# Nanobody edits against UPF0102 protein DCC54_13245

The target was UPF0102 protein DCC54_13245, from Chloroflexota.

Target sequence: MRTQQRVGRWGEQAAAEYLEKKGCQILERNFRAERGEVDIIARQDNVLIFVEVKARSSNRYGYPEYSVSPQKRRRLLSAAEKYVLAHPEFSAWRVDVIAVEGETGEAKIVHFENTVEEGSGE

Starting nanobody, numbered sequentially rather than by an antibody scheme: QVQLQESGGGLVQAGGSLRLSCTTSGFISSVVMYSWFRQAPGEEREFVGRINTSDDSTRYADSVKGRFTISRDNAKNTFYLQMNSLKTEDTAVYYCAALARGRSGPYWGQGTQVTVSS

Backbone model:
Amino acid sequence: MRTQQRVGRWGEQAAAEYLEKKGCQILERNFRAERGEVDIIARQDNVLIFVEVKARSSNRYGYPEYSVSPQKRRRLLSAAEKYVLAHPEFSAWRVDVIAVEGETGEAKIVHFENTVEEGSGE
Amino acid sequence: QVQLQESGGGLVQAGGSLRLSCTTSGFISSVVMYSWFRQAPGEEREFVGRINTSDDSTRYADSVKGRFTISRDNAKNTFYLQMNSLKTEDTAVYYCAALARGRSGPYWGQGTQVTVSS
């Protein structure tokens, strides 16, 4: 249990702060459902945003690094579906990936909107 | 793909009733929830009600509880919004929507106008 959870927590906090600066309201963190989980759930107006946070200790990222595996995609979408069914008042929703880079508490954020869909990434 | 088409909108006097229909087609076996929303001019789109396909449970916005009812006819691939005791405040464009399993967003119909006159 070395530093992976601490890197994950600082990455998730950096992502949450980034989203708040963009005008989003954070509704939940670390939402778990029977068949999946979501790192951050936010809203902007009547739109739900489900966020997968990828926190890395490297100084680089690229196209493959923000991808999610097919299994992770299925779990993420399953958890998002459960949340949407429980909160039907939202008129739209999407699933985003936020990549967080940095090792000293200074975070570099790359936000990929609506990049997790059925069929996306195979 | 799921396609949705609303019908049944129109002009009705306050206190009257109207039934909207939403006919669905495409890969509808994947749909887990059908819902109705409405949008009045200058306002944000507002939730009206939904029906879950797994158990037909329903939920309604407080502003329409007791007056509006959602039902389904699976043989016709259609779901309905029965609107009773209509008020002028119910005037809006009504949209139906379908949430499909494994999709990041719902499919939407084109909308149908409901106008309630006093």

All structures and outcomes here came from computed predictions, not from measurements.

## 1. M33F

In the M33F variant, predicted recognition of the target was poorer than for the starting design. M33, in the binder's CDR1, had rested against target L85 and P88, whereas the variant could not be placed reliably. A rigid ring may have fitted less easily than flexible methionine.

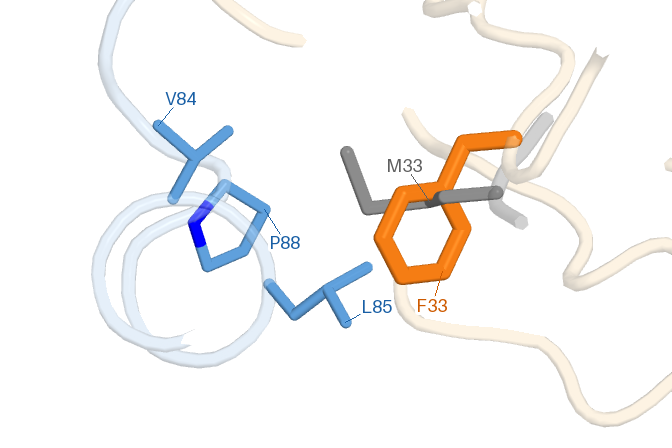
M33F beside target V84, L85 and P88, with the old side chain gray, the new one orange and target residues blue. Each close-up shows one of several predicted models, with close polar atoms joined by dashes; the text goes by what most predictions agree on, which may be fewer bonds.

## 2. N52D

For N52D, the predicted binding verdict was unfavorable. N52, in CDR2, had only grazed target L85, and the aspartate variant had no dependable pose. Putting a charge beside a leucine plausibly carried a desolvation cost with nothing to repay it.

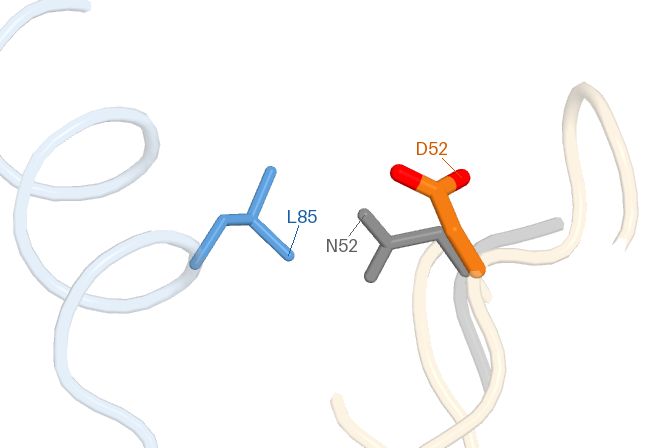
N52D beside target L85.

## 3. R59V

With R59V, modelled binding came out weaker than for the running best. This CDR2 arginine had hydrogen-bonded to the backbone of target A86 and lain against P88. The variant's placement was uncertain, but valine's short side chain could not have donated that bond.

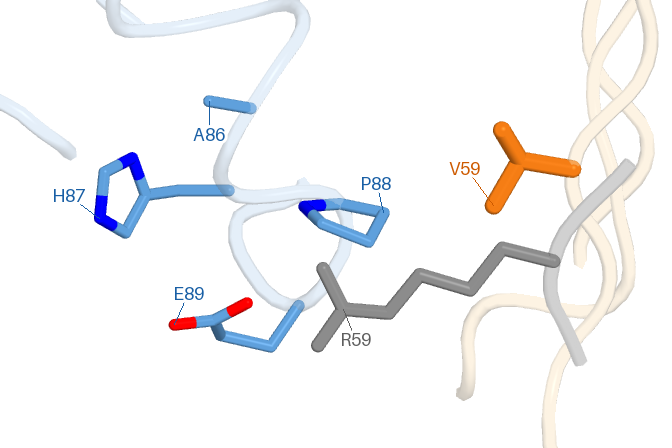
R59V with target A86, H87, P88 and E89.

## 4. N52P

The computed call on N52P was worse. The light touch of binder N52 on target L85 gave way to a complex too uncertain to interpret. Proline, with its restricted backbone and missing amide hydrogen, may have distorted CDR2.

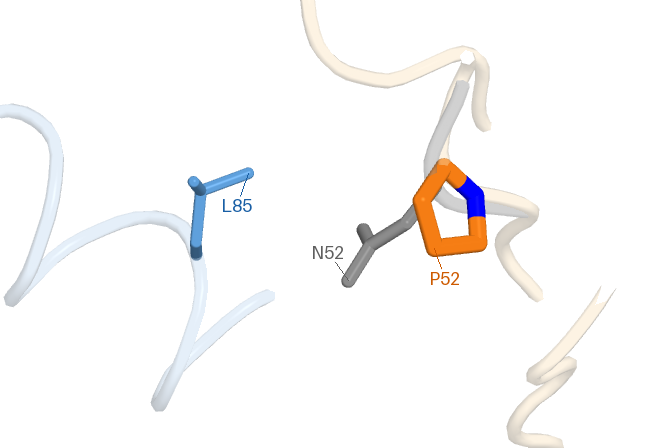
N52P laid onto the earlier design's pose, beside target L85.

## 5. G105I

Here is what G105I did to this binder: it lowered predicted affinity. G105, in CDR3, had brushed target W93, and no convincing arrangement emerged with isoleucine. A branched side chain could have crowded the tryptophan or restricted the loop.

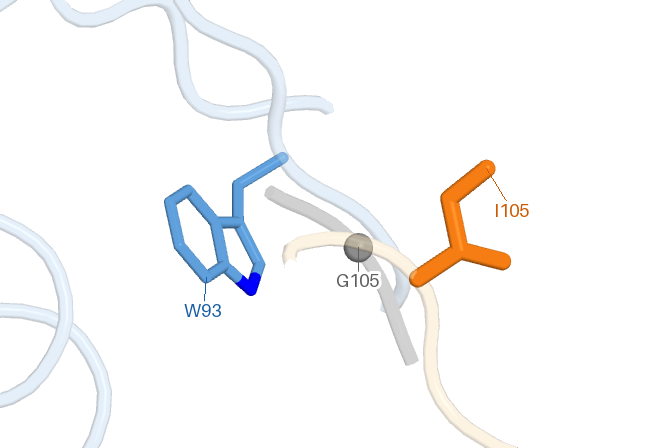
G105I beside target W93.

## 6. R101Y

For variant R101Y, predicted affinity decreased relative to the running best. R101, in CDR3, had been just within reach of target E81. Losing a positive charge near that carboxylate, or adding a bulky phenol, might have mattered, but there was no trustworthy pose to supply an explanation.

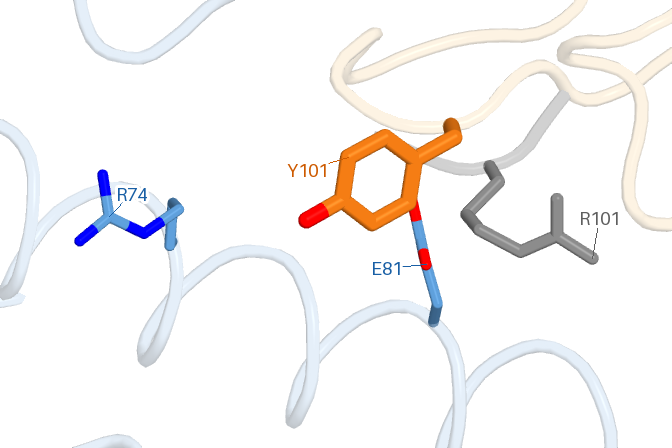
R101Y with target R74 and E81.

## 7. R101K/G105Y

In the R101K/G105Y variant, modelled recognition of the target was poorer. Binder R101 and G105 had made marginal contact with target E81 and W93, respectively, and the new geometry was unresolved. Lysine kept the charge while tyrosine added considerable bulk, but their effects could not be separated.

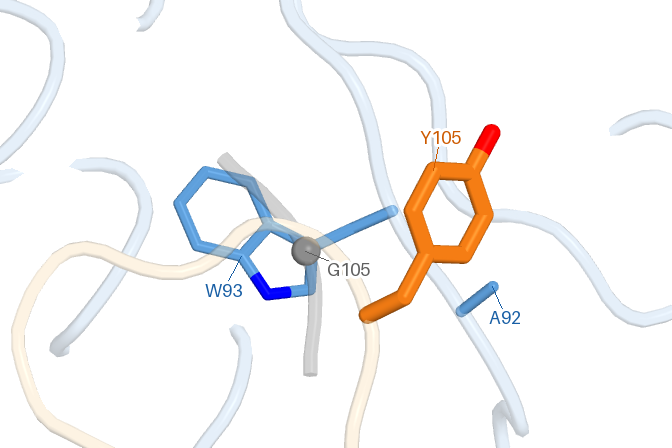
The G105Y edit with target A92 and W93.

## 8. G105A

For G105A, the computed binding verdict was unfavorable. Adding just a methyl group where glycine had skimmed target W93 left the binder without a reliable placement. Together with G105I, this suggested that the loop needed glycine's small size or backbone freedom.

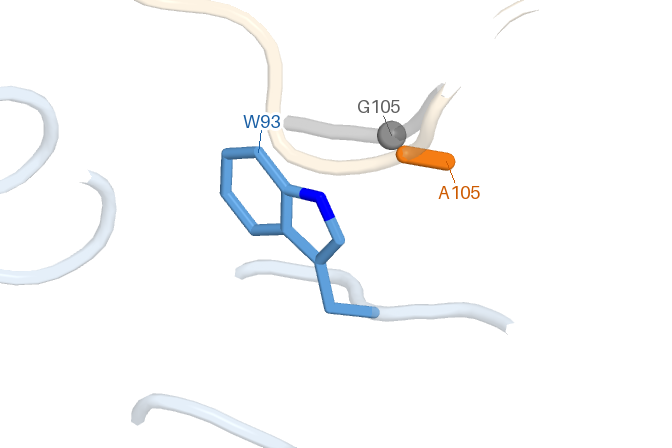
G105A superimposed on the earlier design's pose, beside target W93.

## 9. R59Y

With R59Y, predicted binding came out weaker than for the running best, still the starting design. Tyrosine could in principle have covered target P88 and donated a hydrogen bond, yet no credible pose resulted. Since valine had also lost, arginine's particular reach toward the target A86 backbone seemed important.

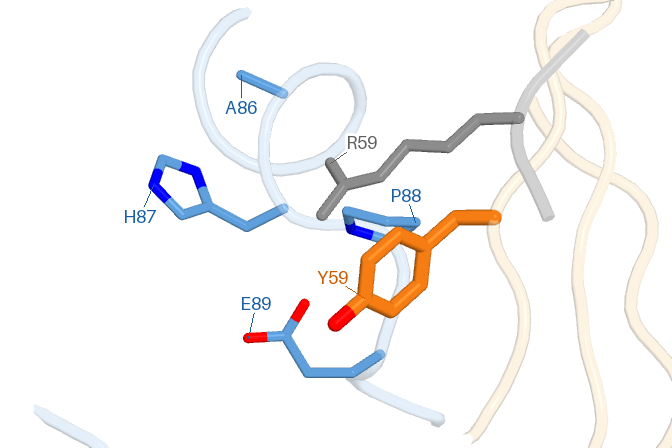
R59Y with target A86, H87, P88 and E89.

## 10. V32L

The computed call on V32L was better. In CDR1, valine had contacted target L85, while leucine kept that contact and also reached E81, one helical turn away. The extra carbon probably let it cover more of the helix face, including the nonpolar stem of the glutamate. This candidate became the running best.

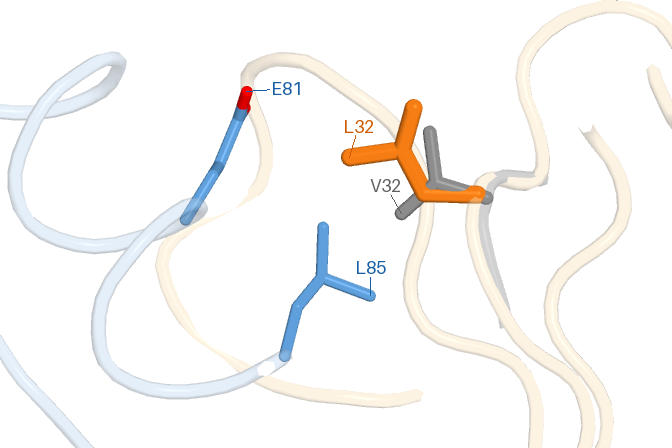
V32L with target E81 and L85.

## 11. N52M/P106L

Here is what N52M/P106L did to the binder: it raised predicted affinity. In CDR2, methionine settled against target L85, which asparagine had scarcely reached. In CDR3, leucine made fuller contact with target S91, where proline had only skirted S91 and W93. A backbone hydrogen bond between binder G102 and target E118 disappeared.

A flexible, nonpolar residue plausibly suited target L85 better than aspartate or proline had, although neither edit could be credited alone. Both were carried forward.

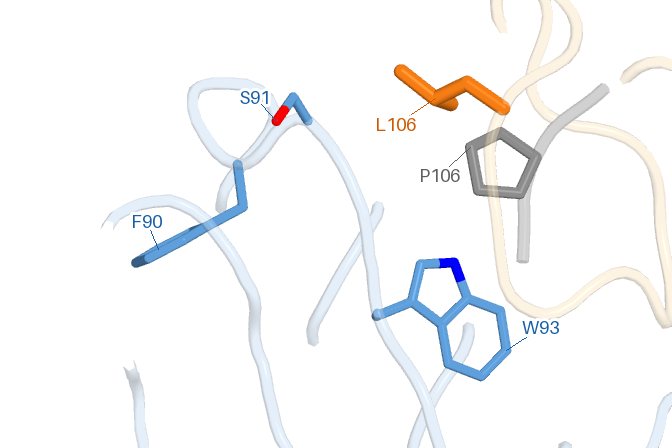
The P106L edit with target F90, S91 and W93.

## 12. R101H

For variant R101H, expected affinity increased relative to the running best. Arginine had hardly engaged target E81 despite its opposite charge, but histidine both lay against E81 and hydrogen-bonded to it. The compact ring probably placed a donor at a suitable distance, which the longer tyrosine may have failed to do in the starting background. H101 was retained.

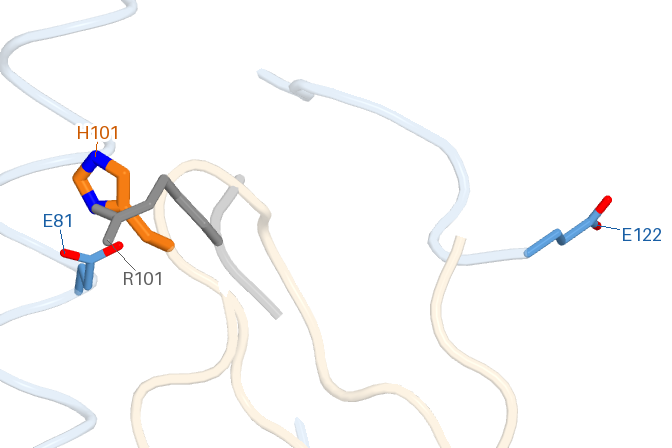
R101H with target E81 and E122.

## 13. R50I

In the R50I variant, predicted recognition of the target was essentially intact. Either side chain at this CDR2 position leaned on target P88, suggesting that the contact needed nonpolar surface more than charge. Binder framework residue E44 also lost its hydrogen bond to target N46, with no evident net cost. The running best kept R50.

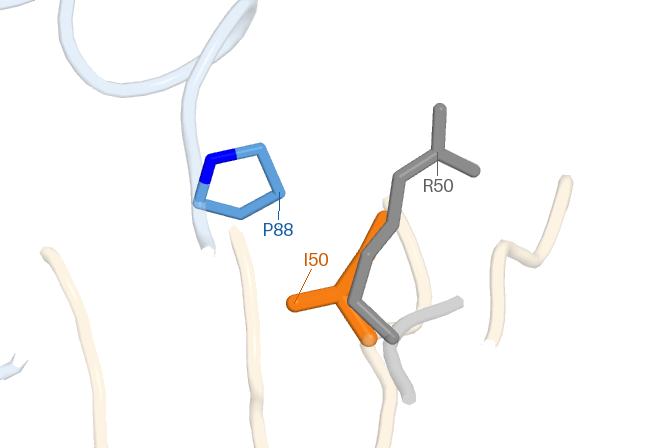
R50I beside target P88.

## 14. G105Y/L106N

For G105Y/L106N, the predicted binding verdict was unfavorable. Tyrosine exchanged glycine's faint contact with target W93 for an equally faint one with A92, and asparagine retained little of leucine's contact with target S91. Elsewhere in CDR3, L99 came away from target V84 and W93, and H101 lost its packing against target E81.

The loop appeared to have shifted. That fitted the earlier losses on replacing G105, though the polar N106 could also have contributed. Neither edit was kept.

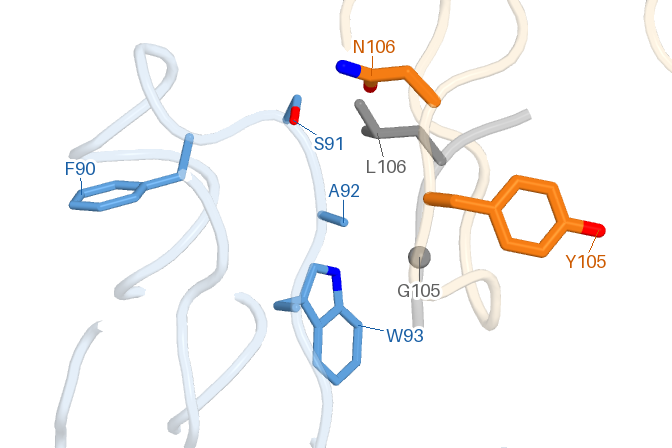
G105Y/L106N with target F90, S91, A92 and W93.

## 15. R103T

With R103T, modelled binding came out about equal to the running best. Threonine preserved this CDR3 position's contact with target E118 but gave up arginine's salt bridge to it. An ion pair so near the target's C-terminus may have been too mobile or solvated to contribute much. R103 stayed.

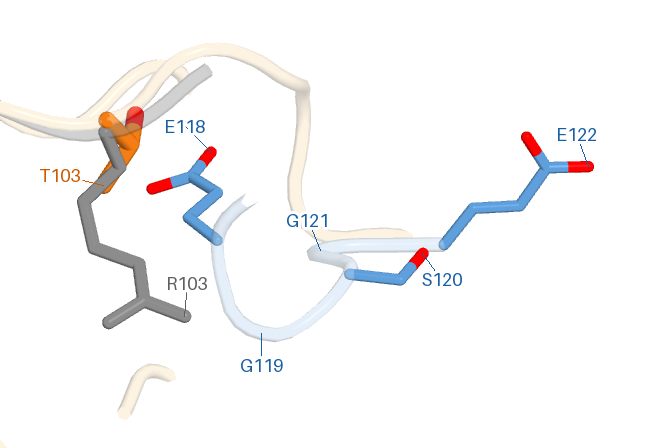
R103T with target E118, G119, S120, G121 and E122.

## 16. L106F

The computed call on L106F was better. Leucine had rested on target S91, whereas phenylalanine spread across V84, S91, A92 and W93. Its broad ring linked CDR3 to both the target's helix and its strand, apparently outweighing the loss of contact between binder framework W108 and target S91. The edit was kept.

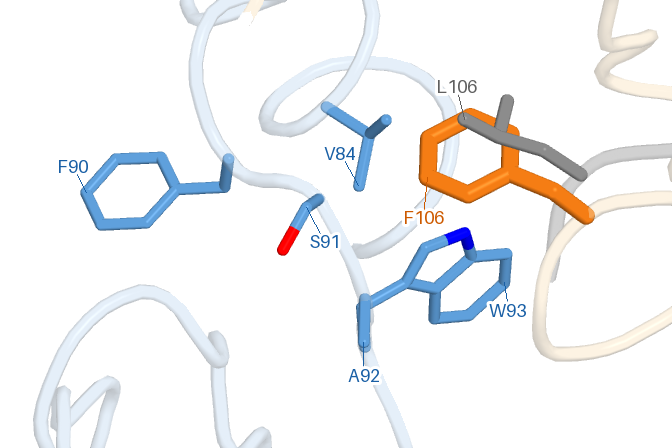
L106F with target V84, F90, S91, A92 and W93.

## The overall best and what the predictions favored

The best candidate carried V32L/N52M/R101H/P106F relative to the start. It ranked far above that design in the predictions, and its interface was modelled with confidence.

Final sequence: QVQLQESGGGLVQAGGSLRLSCTTSGFISSVLMYSWFRQAPGEEREFVGRIMTSDDSTRYADSVKGRFTISRDNAKNTFYLQMNSLKTEDTAVYYCAALAHGRSGFYWGQGTQVTVSS

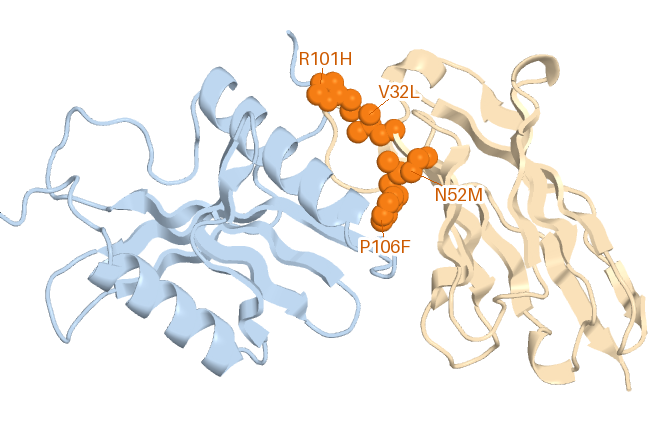
The final complex, with the target pale blue, the binder pale orange and the side chains that differ from the start as orange spheres.

The predictions favored nonpolar coverage of target V84, L85, P88 and W93. Binder L32, M33, M52 and L99 gathered around target L85 with nonaromatic side chains, while an aromatic ring served best at binder position 106. Framework F37 covered target F90 and S91, and framework F47 met target P88 and E89.

The favored polar contacts appeared to depend on geometry. Binder H101 and the backbone of G102 bonded to target E81, binder R59 reached the target A86 backbone, and binder G105 and R45 made backbone hydrogen bonds to target W93 and N46, respectively. Positive charge at binder positions 50 and 103 seemed dispensable.

On the binder, the predictions argued against phenylalanine at 33, aspartate or proline at 52, tyrosine at 101, and replacing R59 or G105. Most of those candidates lacked reliable poses, so the reasons remained tentative. Added bulk was favored where it extended an existing contact, as at binder positions 32 and 106, with glycine left in place at 105.